# Mutating a nanobody against bacterial small ribosomal subunit protein uS3

Target uS3: MGQKVHPIGFRLGISAEHTSKWYAEGKEYPEFLLKDLMVKDFLKKKLSQASVSKITIERPTKAAEITIHTARPGIVIGKKGEDVEILRKKVASMMELNLNNVKINIEEIRKPEINAQLVAEGIASQLERRIMYRRAMKRAVQNSMRLGVLGIKVNIAGRLNGAEIARSEWYREGRVPLHTLKAKIDYGFAEAMTTYGIIGIKTWIYSGEAEDESTQDKGK

Starting nanobody, numbered sequentially: QWQLVESGGGLVQAGGSLRLSCTASGFTASSHVNAWYRQTAGNEREWVAFINRYGRTKYAKSVKGRFTISRDNAKNTVYLQMNSLKPEDTAVYYCATHRWSRYDDGMYEYWGQGTPVTVSS

Predicted starting complex, target first:
């Protein structure tokens, strides 16, 4: 669902015979989505060493506020803030906005071992450095469980060890209720571009039911 | 239907250049890992270059510094610029897309039909 939900029709223009008569795209949605995706892709590529889990963009009138969620904010900011300023200039150019109207916020991820995206990216990085995939998977699962998650599953798929036929393996501990209606599952996906070929890594982390703070203050 | 169509292959003298194109239809190329592979007669298909959805690239040692993979998102097309070609680069070149689904455990590979490249001395 995640990888499959990219709207090809949005990128390729409007088909004369749109495939849905029941409003799949909604003509009122902004055409700036492509620029936002390009900015997110640029930042993700540029900051590949900074453990970025998520980039969010808010667009007040004629402005943009970009938030970069990272476990290593010092790498994003750079010495005396110079690296983040270079990023701000480039992003403003890409979005065709006045530099004074573009703001970059840095939010620290305190526990990267329980962030599914960062766990997936950590495994991918280890595979690119030729660490055995079973070791990388098991270590990631153990680290997350030590920090108190209720469950974690890791799946690795691709041409493992250069095999001609793609295959997958997974490792799981705890509860990962993928079919439970109210379970909040943190999902992450990363690719390892190894000398043996390309490998995909999926991570699911379950830390509890999805309840907000107002519903959780009872009985405490 | 996901389709990949390669073009741009041909005969070129050693030291020359070629640009291969791979046009995707039925999906957005930039949402996936795109790759070039090549195969010589009697050998297994070998990896040449990758580009991921964020634009990060990687190259096989045998082509690093000579080949460049790139993508034009507006044309939904992946390119392989091949410079300083050598006779050992002679092969059929295949474009590939690697797909993972959140709902199953596997990886799927989608392949083009291939475009032959011959490098003569």
């Amino acid at each position: 669902m995640g990888q499959k939900v990219h709207p090809i029709g949005f990128r390729l223009g409007i088909s004369a015979e749109h495939t849905s008569k029941w409003y799949a795209e909604g003509k009122e949605y902004p055409e700036f989505l492509l620029k936002d995706l390009m900015v997110k892709d640029f930042l993700k590529k540029k900051l590949s060493q900074a453990s970025v889990s998520k980039i969010t963009i808010e667009r007040p009138t004629k402005a943009a506020e970009i938030t970069i969620h990272t476990a290593r904010p010092g790498i994003v900011i750079g010495k005396k803030g110079e690296d983040v300023e270079i990023l701000r200039k480039k992003v403003a150019s890409m979005m065709e906005l006045n530099l004074n109207n573009v703001k970059i916020n840095i939010e620290e991820i305190r526990k990267p071992e329980i962030n599914a995206q960062l766990v997936a990216e950590g495994i991918a990085s280890q595979l690119e450095r030729r660490i055995m995939y079973r070791r990388a998977m098991k270590r990631a699962v153990q680290n997350s469980m030590r920090l108190g998650v209720l469950g974690i599953k890791v799946n690795i798929a691709g041409r493992l060890n250069g095999a001609e036929i793609a295959r997958s393996e997974w490792y799981r501990e705890g509860r990962v209720p993928l079919h439970t209606l109210k379970a909040k599952i943190d999902y992450g996906f990363a690719e390892a571009m190894t000398t043996y070929g390309i490998i995909g890594i999926k991570t699911w982390i379950y830390s509890g039911e999805a309840e907000d703070e107002s519903t959780q203050d009872k009985g405490k | 239907q996901w389709q990949l169509v390669e073009s741009g292959g041909g005969l070129v003298q050693a030291g020359g250049s070629l640009r291969l194109s791979c046009t995707a239809s039925g999906f957005t190329a930039s949402s996936h890992v795109n790759a070039w592979y090549r195969q010589t007669a009697g050998n297994e298909r070998e990896w040449v270059a990758f580009i991921n959805r964020y634009g990060r690239t990687k190259y096989a040692k045998s082509v690093k510094g000579r080949f460049t993979i790139s993508r034009d998102n507006a044309k939904n097309t992946v390119y392989l610029q091949m410079n300083s070609l050598k006779p050992e680069d002679t092969a059929v070149y295949y474009c590939a897309t690697h797909r993972w689904s959140r709902y199953d455990d596997g990886m799927y590979e989608y392949w083009g039909q291939g475009t032959p490249v011959t490098v003569s001395s």

All structures and effects described here are computed predictions, and none is measured.

## Design 1: R53I and M107F

What happens when the nanobody takes R53I in CDR2 and M107F in CDR3?

Result: The design is much less likely to bind, by the model, and the starting sequence stays. R53 had formed a salt bridge with target E191 and touched F189, while M107 lay against target A157 and G158. Losing the charge or stiffening a flexible side chain could be responsible, but the variant cannot be placed reliably.

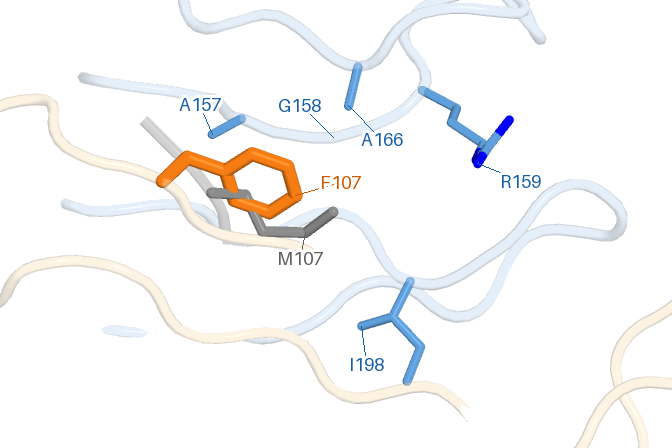
M107F near target A157, G158 and R159, with the old side chain gray, the new one orange and target residues blue. Only one of the repeated predictions is pictured each time, with dashes for its possible hydrogen bonds; the discussion ignores those that don't recur across predictions.

## Design 2: T28I and S31R

How do T28I and S31R, both in CDR1, affect binding?

Result: They are predicted to strengthen binding and are carried forward. S31 had no lasting contact, whereas R31 reaches target D41 for a salt bridge in a shifted pose. I28 loses the faint contact T28 had with target R11. The new charge pair is the likelier cause, though neither mutation is tested alone.

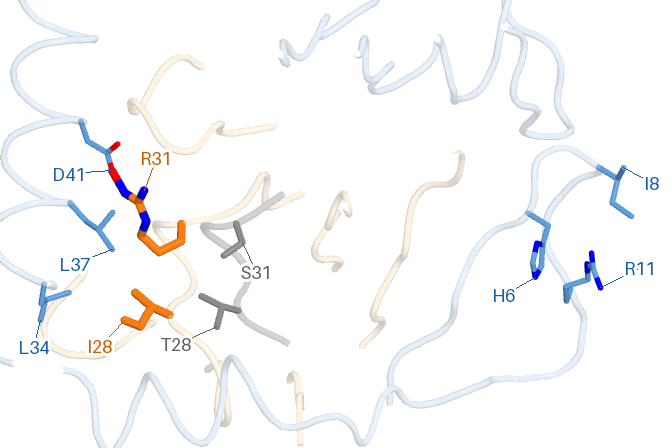
S31R and T28I, with target R11, L37 and D41.

## Design 3: N52D and E109Q

What follows from N52D in CDR2 and E109Q in CDR3?

Result: The nanobody is predicted to bind more weakly than design 2, so both are dropped. Both positions only graze the target, before and after. However, the pose moves, separating binder R56 from target E128 and M193, and binder W100 from target I198. One possibility is that D52 is repelled by nearby target E191.

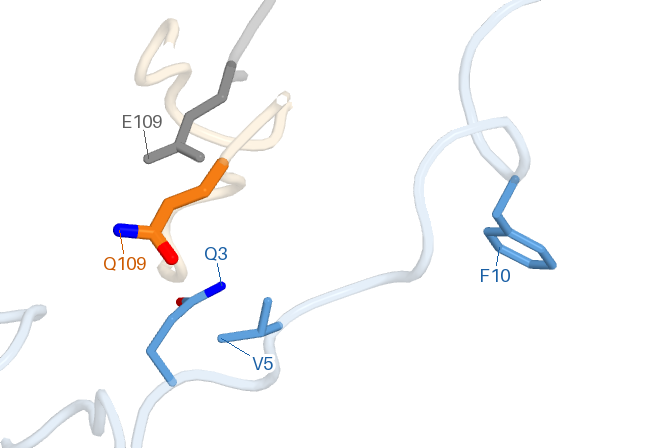
E109Q beside target Q3, V5 and F10.

## Design 4: S101W and E109Y

How does CDR3 respond to two new aromatics, S101W and E109Y?

Result: Predicted binding is much weaker, and design 2 stands. W101 keeps the backbone hydrogen bond to target K202 and adds contact with target F10, while Y109 finds no steady partner. Binder W100 loses target I198 as the pose changes, which may outweigh the added contact.

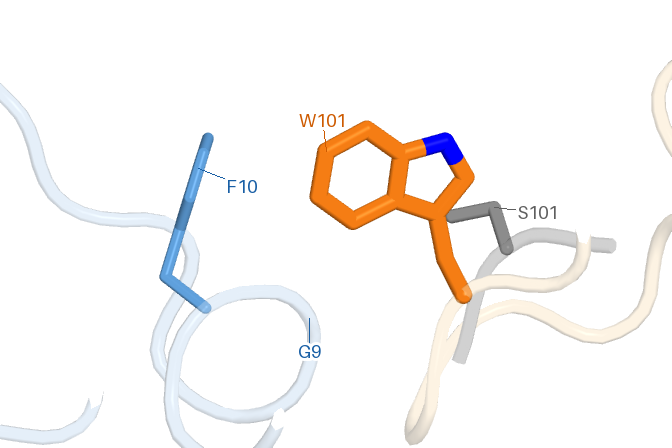
S101W beside target G9 and F10.

## Design 5: R31S and V33F

What do R31S and V33F do in CDR1?

Result: By the model, binding becomes much less likely, and neither is kept. No dependable pose emerges. R31S removes the charge that paired with target D41, but the starting design holds a pose with serine there. Suspicion therefore falls on F33, which may be too large for the space valine fills against target E191 and I198.

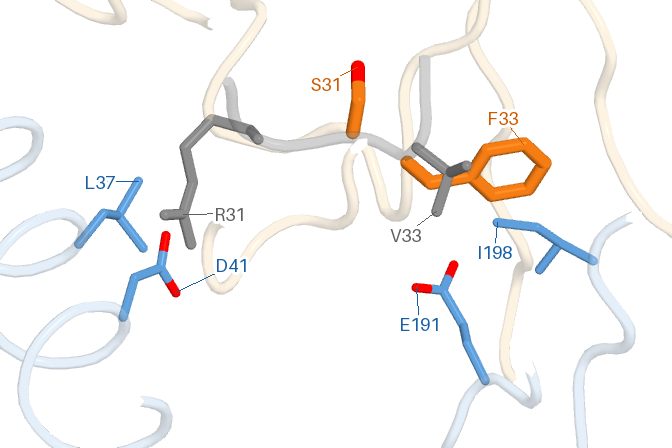
V33F and R31S, with target L37, D41, E191 and I198.

## Design 6: G55D and H98F

How do G55D in CDR2 and H98F in CDR3 fare?

Result: This design is predicted to bind more tightly than design 2 and becomes the best design so far. The pose adjusts, and D55 rests against target K45 in a salt bridge, where glycine had no steady contact. F98 meets target I198 as histidine did, but offers it a more hydrophobic ring. Either mutation, or both, could contribute.

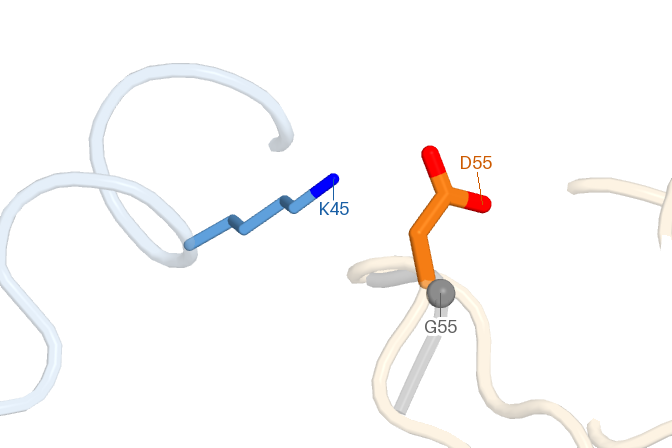
G55D beside target K45.

## Design 7: G26Y and N52D

What is the effect of G26Y in CDR1 with N52D in CDR2?

Result: The variant is much less likely to bind, by the model, so design 6 stays. G26 had no regular partner, N52 lay against target M193, and the new pose is too uncertain to read. Both designs containing N52D lose ground, suggesting that an acid is unwelcome here, although replacing glycine could also strain CDR1.

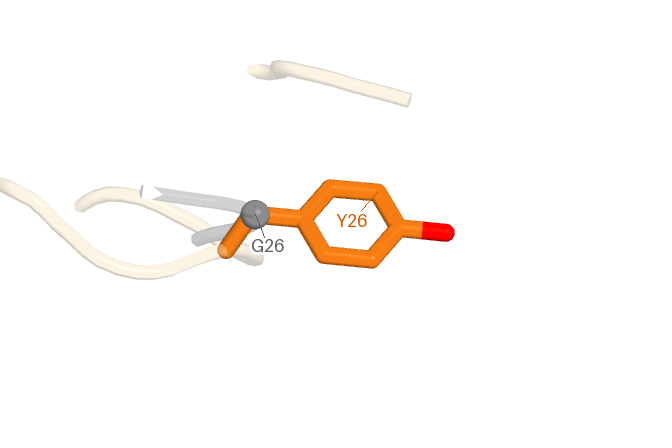
G26Y, with the variant laid onto the earlier design's pose and no target residue close enough to draw.

## Design 8: F50W and Y108D

Do F50W in CDR2 and Y108D in CDR3 change binding?

Result: They are predicted to weaken binding and are discarded. W50 covers the same target residues as F50 (M193, G197 and I198), and D108 loses a glancing contact with target G9. The altered pose even adds contacts, including a salt bridge from binder E109 to target R159, so the contacts do not explain the decline.

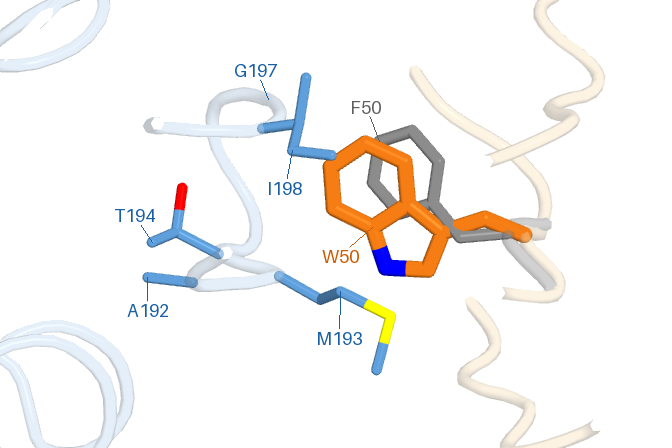
F50W against target M193, G197 and I198.

## Design 9: W100L and D104M

What comes of W100L and D104M in CDR3?

Result: The design is predicted to bind much more weakly than design 6, which remains the best design so far. W100 had spanned target A157, F189, E191 and I198 to G200, with a hydrogen bond to E191. Leucine loses that bond and no longer reaches A157 or I199. M104 retains the backbone bond to target K202 and adds target H6. Losing the broad indole ring probably outweighs the contacts gained as the pose shifts.

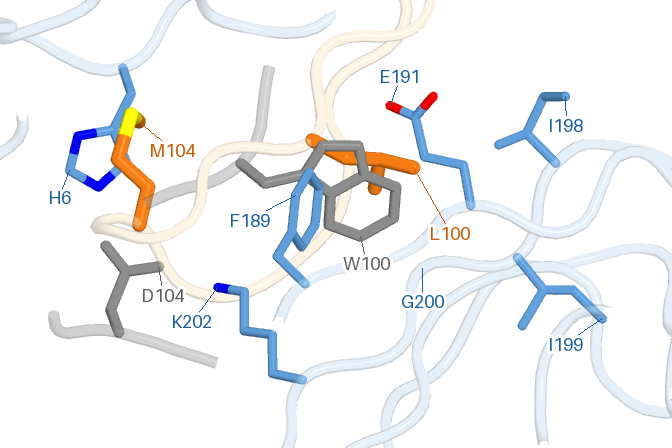
W100L and D104M, with target H6, F189, E191, I198 and K202.

## Design 10: F27L and V33Y

How does the nanobody fare with F27L and V33Y in CDR1?

Result: The model makes it much less likely to bind, and both are dropped. The variant has no trustworthy placement. F27 had no stable target contact, whereas V33 sat against target E191 and I198. Together with V33F, this suggests that position 33 lacks room for a ring.

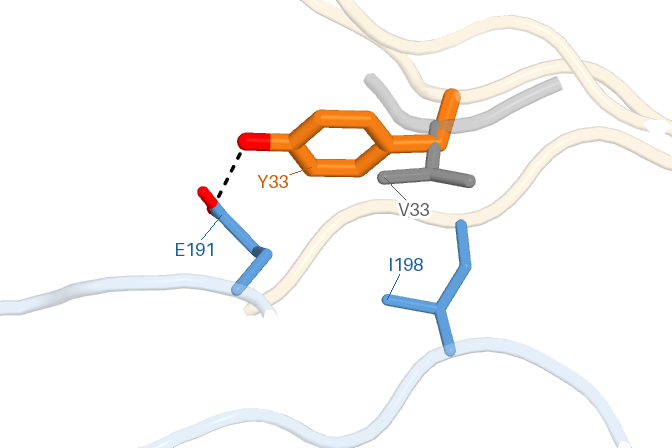
V33Y beside target E191 and I198.

## Design 11: R56G and Y110F

What happens with R56G in CDR2 and Y110F in CDR3?

Result: The pair is predicted to weaken binding greatly, leaving design 6 in place. Glycine gives up arginine's salt bridge to target E128 and most of its contact with target M193. In the shifted pose F110 meets target I14, apparently too little to compensate.

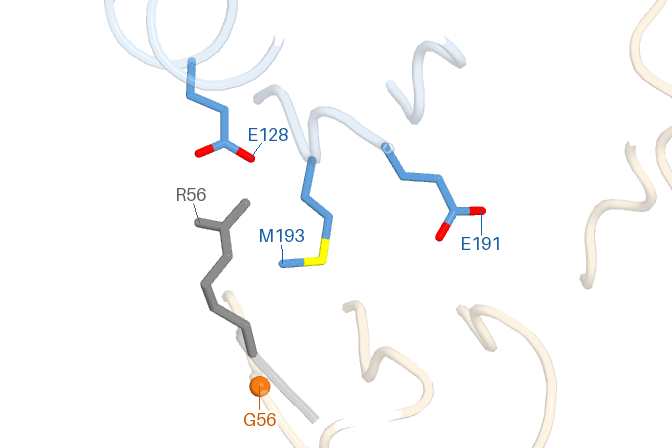
R56G near target E128, E191 and M193.

## Design 12: A29L and R99S

What do A29L in CDR1 and R99S in CDR3 bring?

Result: The nanobody is predicted to bind more tightly than design 6, and both are carried forward. Neither position holds a steady target contact, before or after. Elsewhere, binder N52 gains a hydrogen bond to target E191, and binder M107 settles against target A157. The benefit may be indirect, through loop shape.

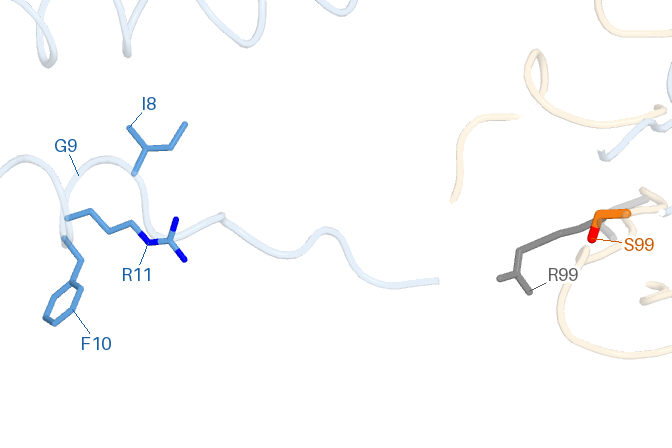
R99S, with target I8, G9, F10 and R11.

## Design 13: R53Y and S101N

How do R53Y in CDR2 and S101N in CDR3 affect binding?

Result: Predicted binding is weaker, so design 12 stays. Position 53 exchanges a light touch on target D41 for equally light ones on target F189 and E191. N101 preserves the backbone bond to target K202. The pose shifts and brings binder framework residue E44 against target E164, possibly a repulsive pairing, but no clear cause emerges.

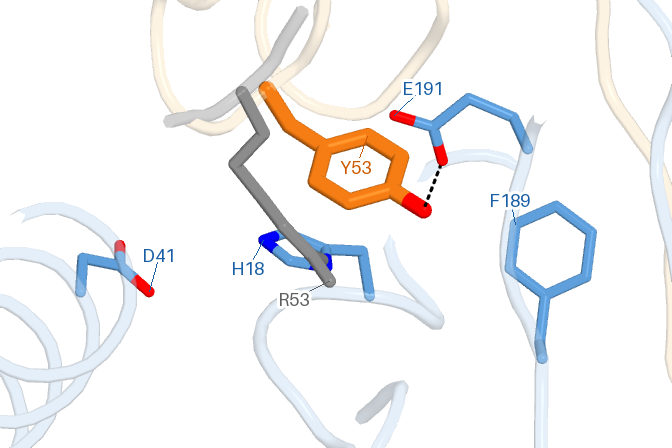
R53Y among target H18, D41, F189 and E191.

## Design 14: R53N and D55Y

What follows from R53N and D55Y in CDR2?

Result: The design is predicted to bind much more weakly than design 12 and is set aside. Position 53 stays marginal as the pose moves, while Y55 loses both the packing and the salt bridge with target K45. Read alongside design 6, this points to the value of an acid at position 55.

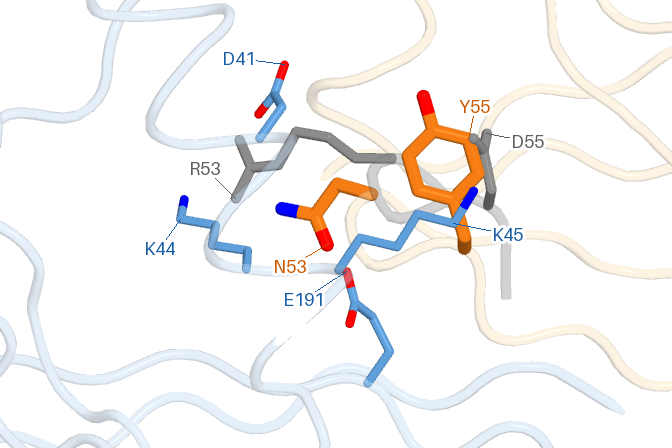
D55Y and R53N, with target D41, K44, K45 and E191.

## Design 15: K58L and M107Y

What is the effect of K58L in CDR2 with M107Y in CDR3?

Result: These mutations are predicted to weaken binding and are not kept. L58 retains target M193 and adds T194. Y107 keeps target G158 but trades A157 for A166. The pose changes and binder N52 loses its hydrogen bond to target E191, which may account for some of the cost.

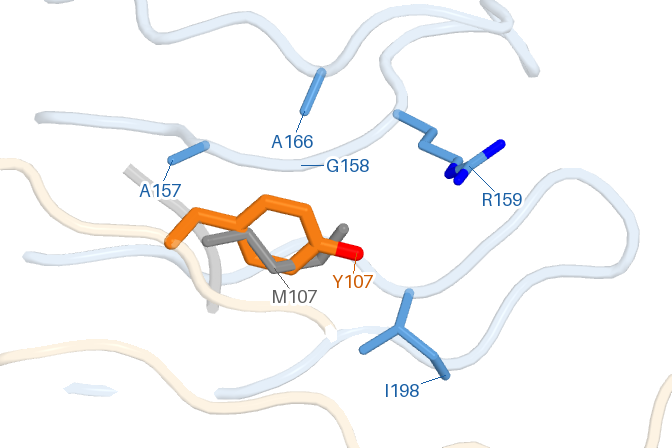
M107Y near target A157, G158 and A166, with the old binder laid onto the new pose.

## The best design and what uS3 wants

Design 12 is the best overall, and is predicted to bind much more tightly than the start. It carries T28I, A29L, S31R, G55D, H98F and R99S.

Final sequence: QWQLVESGGGLVQAGGSLRLSCTASGFILSRHVNAWYRQTAGNEREWVAFINRYDRTKYAKSVKGRFTISRDNAKNTVYLQMNSLKPEDTAVYYCATFSWSRYDDGMYEYWGQGTPVTVSS

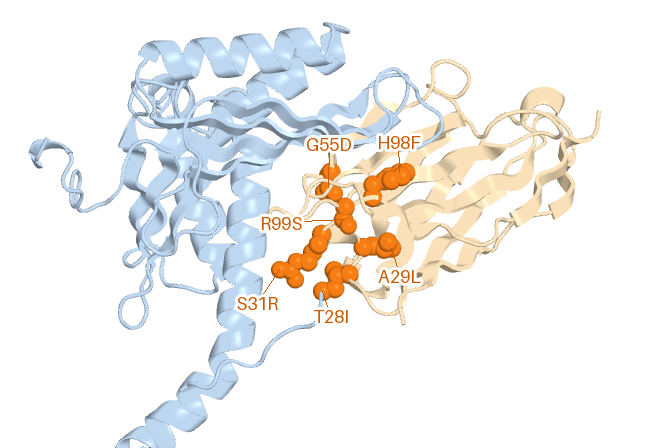
The final complex, with the target pale blue, the binder pale orange and side chains that differ from the start as orange spheres.

The predictions favor hydrophobic cover for the target strands around F189, M193 and I198. The binder supplies it through a broad tryptophan at 100, phenylalanines at 50 and 98, and a small valine at 33. A flexible methionine at 107 lies against target A157 and G158.

Around this core, they favor complementary polar groups: binder D55 for target K45, binder R56 for target E128, and a neutral binder N52 for target E191. Binder positions 101 and 104 hold target K202 through their backbones. Binder R31 arrives with an improvement, but its salt bridge is absent from the final interface.

The predictions argue against aromatics at binder positions 33 and 107, an acid at 52, a smaller residue at 100, replacing R53, and removing the charge at 55 or 56. Because mutations come in pairs, each single-position preference remains an inference.